# Substitutions in an antibody Fv designed against ClpS

The starting design was an antibody Fv modelled against the bacterial ATP-dependent Clp protease adapter protein ClpS. Its heavy and light chains met over a loop of the target and reached onto the neighbouring helices and strands.

Target sequence: MAAPLTPAHAADLPGETRTLPAPQAEGSTRLDRPWKVVVWDDPINLMSYVAYVFQRLFGFSAEVANRKMREVHEEGSSVVATEARERAEFFVSRLHAYGLQATLEKVES

Starting design: VH: EVQLVQSGAEVKKPGSSVKVSCKASGGTSSGTIVSWVRQAPGQGLEWMGGIILIIGKANYAQKFQGRVTITADESTSTAYMELSSLRSEDTAVYYCARMDTHVDSAKSGSLSWGQGTLVTVSS VL: NFMLTQPHSVSESPGKTVTISCTRSSGKISRESFYWYQQRPGSAPTTVIYRRNYRASGVPDRFSGSIDSSSNSASLTISGLKTEDEADYYCQSRDGDTGNVVFGGGTKLTVL

Predicted starting complex, target first:
Amino acid sequence: MAAPLTPAHAADLPGETRTLPAPQAEGSTRLDRPWKVVVWDDPINLMSYVAYVFQRLFGFSAEVANRKMREVHEEGSSVVATEARERAEFFVSRLHAYGLQATLEKVES
Amino acid sequence: EVQLVQSGAEVKKPGSSVKVSCKASGGTSSGTIVSWVRQAPGQGLEWMGGIILIIGKANYAQKFQGRVTITADESTSTAYMELSSLRSEDTAVYYCARMDTHVDSAKSGSLSWGQGTLVTVSS
Amino acid sequence: NFMLTQPHSVSESPGKTVTISCTRSSGKISRESFYWYQQRPGSAPTTVIYRRNYRASGVPDRFSGSIDSSSNSASLTISGLKTEDEADYYCQSRDGDTGNVVFGGGTKLTVL
Repeated sequence: MAAPLTPAHAADLPGETRTLPAPQAEGSTRLDRPWKVVVWDDPINLMSYVAYVFQRLFGFSAEVANRKMREVHEEGSSVVATEARERAEFFVSRLHAYGLQATLEKVES
Repeated sequence: EVQLVQSGAEVKKPGSSVKVSCKASGGTSSGTIVSWVRQAPGQGLEWMGGIILIIGKANYAQKFQGRVTITADESTSTAYMELSSLRSEDTAVYYCARMDTHVDSAKSGSLSWGQGTLVTVSS
Repeated sequence: NFMLTQPHSVSESPGKTVTISCTRSSGKISRESFYWYQQRPGSAPTTVIYRRNYRASGVPDRFSGSIDSSSNSASLTISGLKTEDEADYYCQSRDGDTGNVVFGGGTKLTVL
């Protein structure tokens, strides 16, 4: 059963896990002020590996993962998630364990 | 900090094979790509290929396809490069290298390099 | 496939400025996936510049990188030259289609 929550729900990739469109509200806007998880280009990573890690960690479709990977290569970086601080730190740690360069950066408002 | 320790120097005859190891220790080393780069005497750096340790997937420079095999043992964080059908022009220092990653470190593109392994191919 | 071409050697006096060029033979140079390495004799290379113009940790701000799209080349510029800057310098990029790593031929910098 698919539960599409964004325009990405039109994706025809059976078995793909979709990221929910927004964090669950708890009556506070602090939970809606996310930290960006940023992946940076590096000299030796294989582009297909980067796309694989994006699918593995963030549940992206192959199409979205490849677009984000091309952003890393062509723009030098890509925002791959926007999360509460603790979860953003978790993703950065997981990206480091896969050998990718990643940081967390606060969204300015 | 991660350290990459390579196997020792080798003297080989033409037509034989050499297998160089690269073991990571210390620091955050799991899940990384290990790249192999060689440098002939007085020459520049030449990429040979690399491997993703966790999944064992290798990629090779076209010049070396058919002669190089890159493998890994994820449980020991060790990568191997084997070059077959050796010729005198394969005499070089062989380096392994990997991306240096740290939580909260600078957004550096620095690589950690092994100490190098001299392979001499002579009759 | 492409090559990165560097001058064989450059030399300059302490305190002066030197520029080392790196020209991509075919295809458009990627200004965001371009790297420079320093290698002293007997040592493995170390990163100086990553992603076009960012300095690696510990690299003095007298080192800078740039891209010239019209000549399809990159440059490493070292101002206020010091004797410890004497080394071999390599540019590096990746093939946008395959991700394969390509190094330039290297430039020997002599500081006289």

Binder residues carry the prefix H: (heavy) or L: (light), and target residues have none. Numbering is sequential along each chain and follows no antibody scheme. All structures were predicted, and all changes in binding were computed from those structures rather than measured.

At the outset, L:Ser33, L:Tyr35, L:Gln92 and L:Arg94 made polar contacts within the target loop Asp41–Leu46, while H:Ile33 and H:Ile52 lay against Tyr49. CDR-H3 extended from Pro43 to His96 and Glu105. Each candidate was made from, and compared with, the best design up to that point, termed the incumbent.

(1) What H:Ile33Val/H:Lys107Ser did to predicted binding was leave it about as it was. H:Ile33 had rested against Asn45 and Tyr49, whereas the shorter valine only grazed Ile44, Asn45 and Leu46. H:Ser107 gave up the lysine's packing against Trp40 and Thr103 and its salt bridge to Glu105, and H:Gly31 lost its backbone hydrogen bond with Ala97. These contacts apparently contributed little on balance. The starting design remained the incumbent.

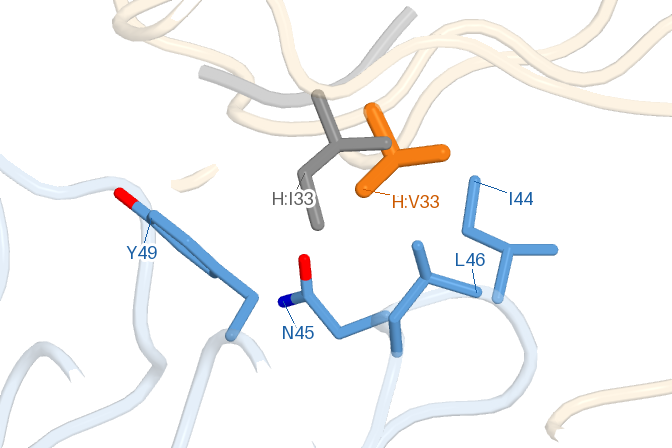
H:Ile33Val beside Ile44, Asn45, Leu46 and Tyr49, with the old side chain gray, the new one orange and target residues blue, as in all close-ups. Here and below, any dashes link polar atoms that lie close in one sampled model; the discussion ignores those that don't recur across predictions.

(2) L:Glu32Gly made the Fv, by prediction, a far tighter binder than the incumbent. The glutamate in CDR-L1 had only brushed His73, but the glycine formed a backbone-to-backbone hydrogen bond with Glu74, as did its neighbour L:Arg31. L:Ser30 gained a hydrogen bond to the His73 backbone, and L:Arg94 settled against Pro43. Removing an acidic side chain near Glu74 and Glu75 plausibly relieved repulsion and let the main chains approach. This candidate became the incumbent.

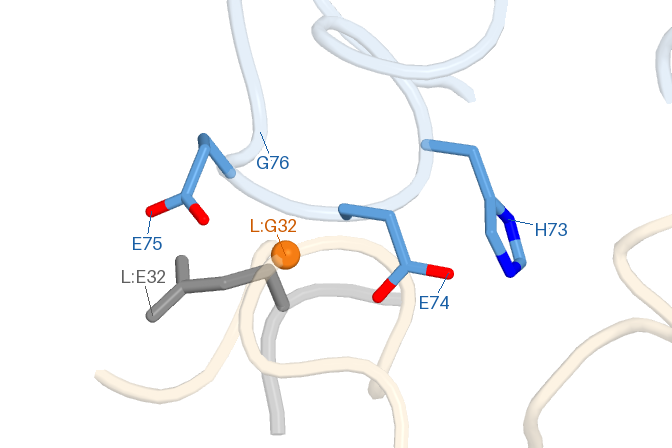
L:Glu32Gly with target residues His73, Glu74, Glu75 and Gly76.

(3) Once H:Gly31Phe/H:Ile52Phe was introduced, the Fv was predicted to bind more loosely. H:Gly31 had by then only marginal contact with Tyr49 and Ala97–Gly99, and the phenylalanine replacing it found no stable partner. H:Phe52 kept the isoleucine's contact with Tyr49 but exchanged Leu46 for Asn45, while H:Val103 gained packing against His96. The added bulk may have fitted poorly, though neither ring could be blamed alone. The incumbent was retained.

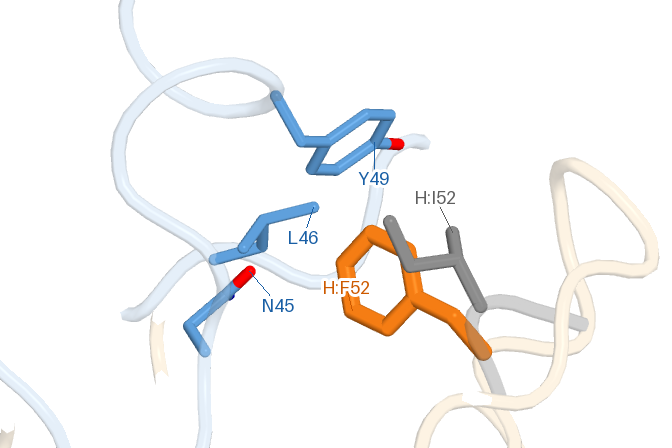
H:Ile52Phe with target residues Asn45, Leu46 and Tyr49.

(4) The Fv with H:Gly31Ser was expected to bind about as avidly as the incumbent. The serine lay against His96, in place of the glycine's glancing contacts around Tyr49 and Ala97–Gly99. This CDR-H1 position seemed to accommodate a small polar side chain without profiting from it, and the substitution was not carried forward.

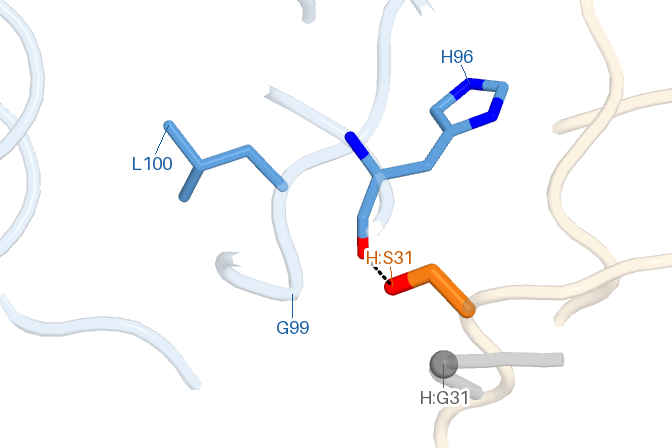
H:Gly31Ser near His96, Gly99 and Leu100, with the old binder superposed on the new pose.

(5) For H:Gly31Trp/L:Tyr35Asn, the computed consequence was poorer binding. Despite its size, the tryptophan was as marginal as the glycine had been, merely skimming His96 and Gly99. L:Tyr35 had hydrogen-bonded to the side chain and backbone of Asp41 and packed against Asp42 and Pro43, whereas asparagine scarcely reached Pro43. Loss of the tyrosine's reach was a plausible cause, although it was not tested separately. The incumbent stood.

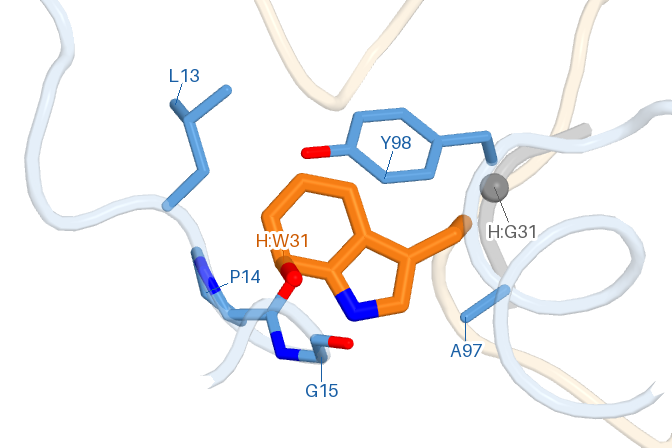
H:Gly31Trp near Leu13, Pro14, Gly15, Ala97 and Tyr98, with the old binder superposed on the new pose.

(6) What H:Ile55Val/L:Gly32Val did to modelled binding was weaken it. H:Val55 lost the isoleucine's packing against Tyr49 and made only a faint contact with Leu5. L:Val32 pressed against Glu74, Glu75 and Gly76, but neither it nor L:Arg31 kept a backbone hydrogen bond with Glu74. As with the earlier glutamate, a side chain here seemed to obstruct main-chain pairing, though the heavy-chain change may also have mattered. Neither substitution was kept.

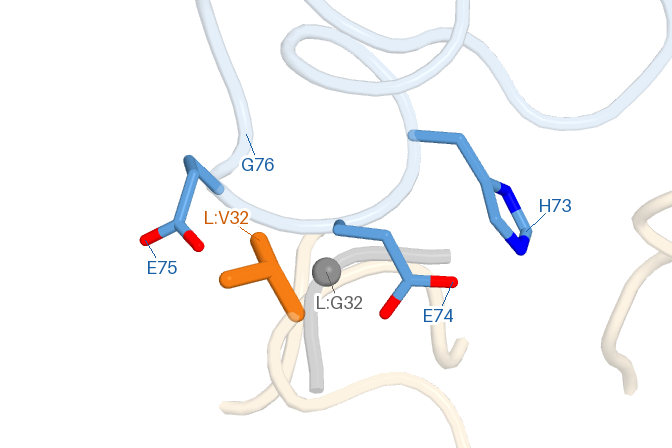
L:Gly32Val near His73, Glu74, Glu75 and Gly76, with the old binder superposed on the new pose.

(7) H:Asn59Ser/L:Asp97Ser made the Fv a tighter predicted binder than the incumbent. H:Asn59 had packed against Leu46, and L:Asp97 had formed a salt bridge with Arg70. The serines made only light contacts, H:Ser59 with Ile44 and L:Ser97 with Leu46 and Met47, so the local changes did not explain the gain. Elsewhere, L:Ser33 acquired a hydrogen bond to the Asp42 backbone, perhaps because smaller side chains let the Fv seat better. Both substitutions passed into the new incumbent.

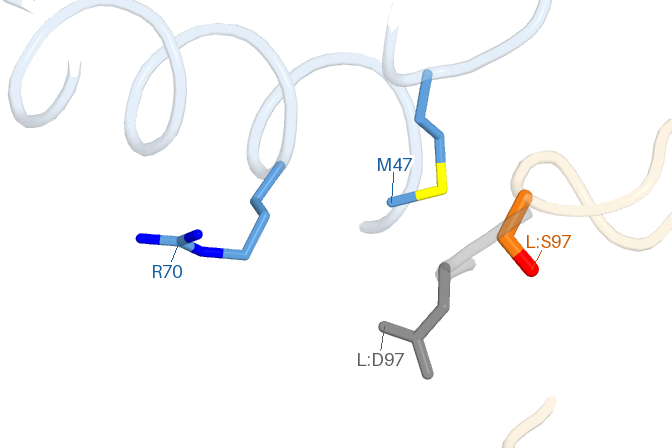
L:Asp97Ser with target residues Met47 and Arg70.

(8) Once H:Thr101Phe/H:Leu111Phe was introduced, the Fv was computed to bind more tightly. H:Thr101 had contacted His96 and Gln101, hydrogen-bonding to the latter. The phenylalanine gave up that bond but spread across His96, Gly99, Leu100 and Gln101. H:Leu111 had no longer held a stable contact, whereas H:Phe111 reached Pro43, which H:Met99 released. Broader nonpolar coverage by CDR-H3 probably outweighed the lost bond, although the share of each ring was unresolved. This candidate became the incumbent.

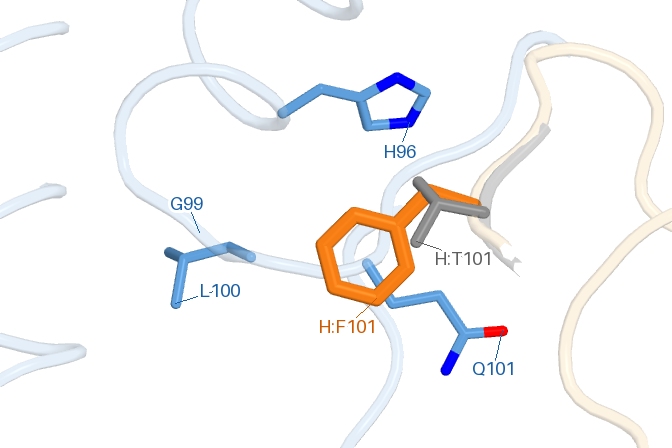
H:Thr101Phe with target residues His96, Gly99, Leu100 and Gln101.

(9) The Fv with L:Arg94Gly/L:Thr98Val was expected to bind far less avidly than the incumbent. L:Arg94 in CDR-L3 had formed a salt bridge with Asp41, hydrogen-bonded to the backbones of Asp42 and Asn45, and lain against Pro43. Glycine kept only a trace of the Pro43 contact, while L:Val98 grazed Leu46 as the threonine had. The pose shifted, and H:Phe101 came away from His96, Gly99 and Leu100. New contacts from H:Ile55 to Gly99, H:Ser59 to Ile44 and L:Gly32 to Glu75 did not compensate. Removal of the arginine seemed the likelier cause, and the incumbent was retained.

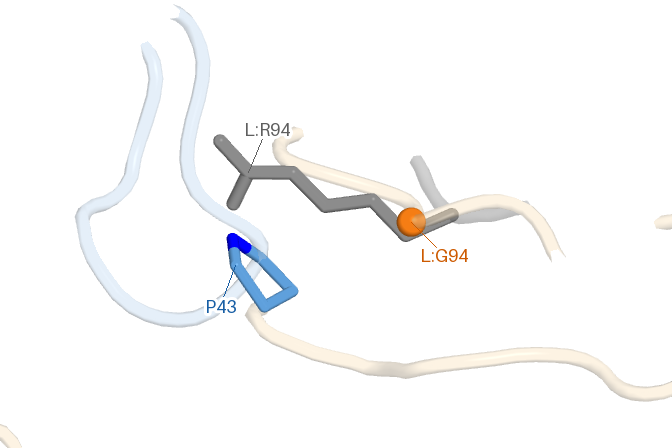
L:Arg94Gly near Pro43, with the old binder superposed on the new pose.

(10) For L:Gly96Trp/L:Ser97Trp, the predicted consequence was weaker binding. L:Trp96 packed against Met47 and His73 and hydrogen-bonded to the latter, but the glycine's backbone bond with Met47 disappeared. L:Trp97 lost even the serine's light contacts. The contacts of L:Ser30 with His73, L:Arg31 with Glu75 and L:Ser33 with Asp42 also suffered, suggesting that bulk in CDR-L3 disturbed the adjacent CDR-L1. The incumbent stood.

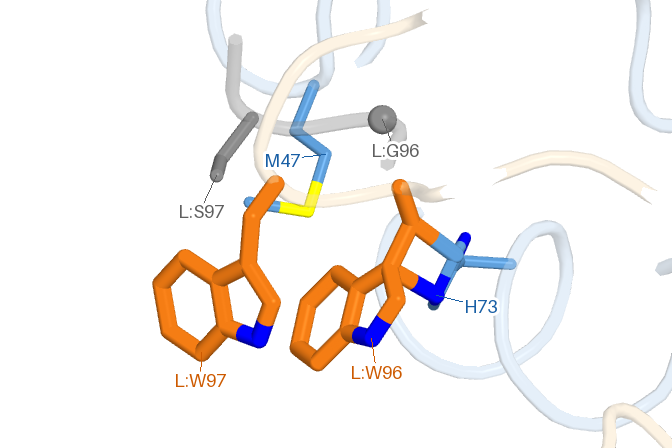
L:Gly96Trp/L:Ser97Trp with target residues Met47 and His73.

(11) What L:Arg94Met did to computed binding was weaken it. Methionine lay against Asp42 and Pro43 but could supply neither the salt bridge to Asp41 nor the hydrogen bonds to the loop backbone. H:Ile33 replaced H:Phe111 against Pro43, L:Ser30 left His73, and L:Ser33 lost its bond to Asp42. This single substitution suggested that nonpolar packing could not stand in for the arginine's charge and hydrogen-bond donors. The arginine was kept.

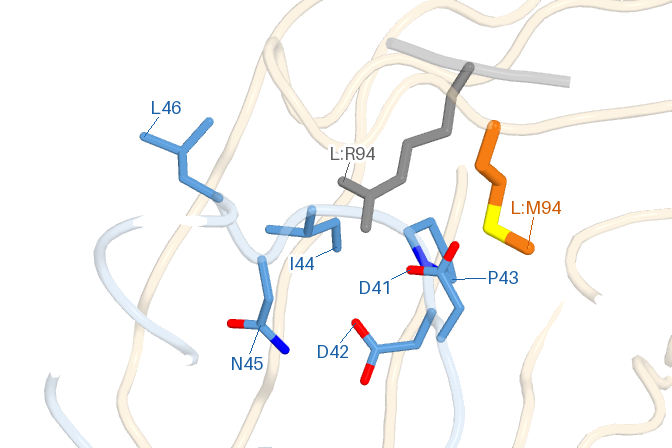
L:Arg94Met with the target loop from Asp41 to Leu46.

(12) H:Met99Thr/L:Ser97Met made the Fv, as modelled, a looser binder than the incumbent. H:Met99 had packed against Gln101, which the shorter threonine hardly reached. L:Met97 turned the serine's slight contact with Met47 into packing, and H:Ser105 gained Trp40, but L:Arg31 no longer lay against Glu75. These mixed changes did not single out a cause, and neither substitution was carried forward.

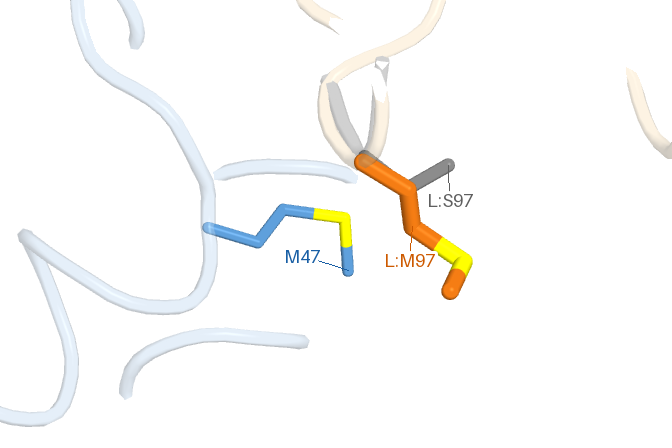
L:Ser97Met with target residue Met47.

(13) Once H:Lys57Thr/L:Arg31His was introduced, the Fv was predicted to bind far more loosely. H:Thr57 lost the lysine's marginal contacts with Asn45 and Tyr49. L:His31 preserved the backbone bond with Glu74 and packed against Glu74 and Glu75, but, being shorter and largely uncharged, lacked the arginine's salt bridge to Glu75. H:Phe101 withdrew from His96, Gly99 and Leu100, while H:Gly31 and L:Ser33 gained backbone hydrogen bonds to Gln101 and Asp41, respectively. Both the lost charge and the lost aromatic packing may have contributed. The incumbent was retained.

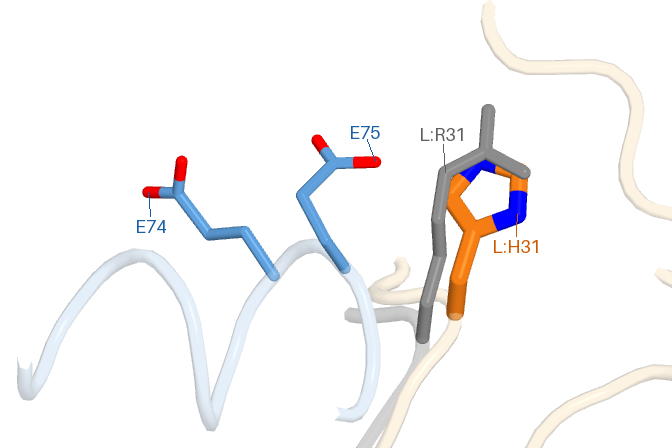
L:Arg31His near Glu74 and Glu75, with the old binder superposed on the new pose.

(14) The Fv with H:Ser30Lys/H:Ser105Met was expected to bind far less avidly than the incumbent. H:Ser30 had packed against and hydrogen-bonded to His96, whereas lysine found no lasting contact. H:Met105 only skimmed Thr103, against which the serine had rested. H:Val103 lost its packing against Val92 and its backbone pairing with Leu104, although L:Arg51 gained a bond to the Asp41 backbone. One or both longer side chains may have prevented close approach of the heavy chain. The incumbent stood.

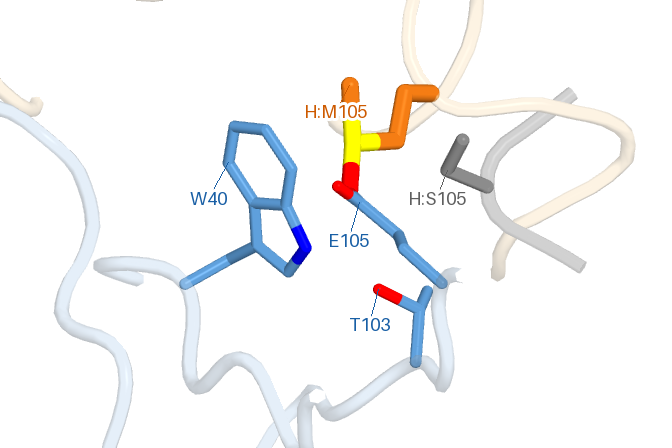
H:Ser105Met with target residues Trp40, Thr103 and Glu105.

The best design overall was candidate 8, which carried H:Asn59Ser/H:Thr101Phe/H:Leu111Phe/L:Glu32Gly/L:Asp97Ser. Its predicted binding was far stronger than that of the starting design, and its interface was modelled with confidence.

Final design: VH: EVQLVQSGAEVKKPGSSVKVSCKASGGTSSGTIVSWVRQAPGQGLEWMGGIILIIGKASYAQKFQGRVTITADESTSTAYMELSSLRSEDTAVYYCARMDFHVDSAKSGSFSWGQGTLVTVSS VL: NFMLTQPHSVSESPGKTVTISCTRSSGKISRGSFYWYQQRPGSAPTTVIYRRNYRASGVPDRFSGSIDSSSNSASLTISGLKTEDEADYYCQSRDGSTGNVVFGGGTKLTVL

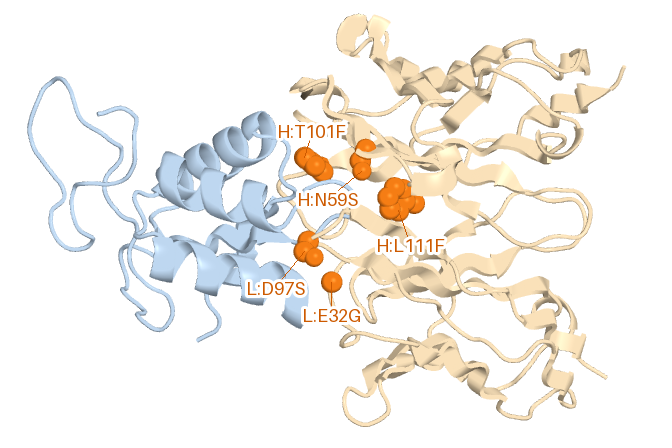
The final complex, with the target pale blue, the binder pale orange and side chains that differ from the start shown as orange spheres.

Taken together, the predictions favored arginines facing the target's acidic sites, with L:Arg94 at Asp41 and the adjoining loop backbone and, less certainly, L:Arg31 at Glu75. They favored glycine at L:32, where the main chain paired with the His73–Glu74 backbone. Paired substitutions supported aromatic rings at H:101 and H:111, over His96–Gln101 and Pro43, and small residues at H:30, H:59, H:105, L:96 and L:97. The predictions disfavored removing L:Arg94 or placing glutamate at L:32. With the caveat that the changes came in pairs, they also disfavored valine at L:32, shortening L:Tyr35 or H:Met99, and large side chains at H:31 or the tip of CDR-L3.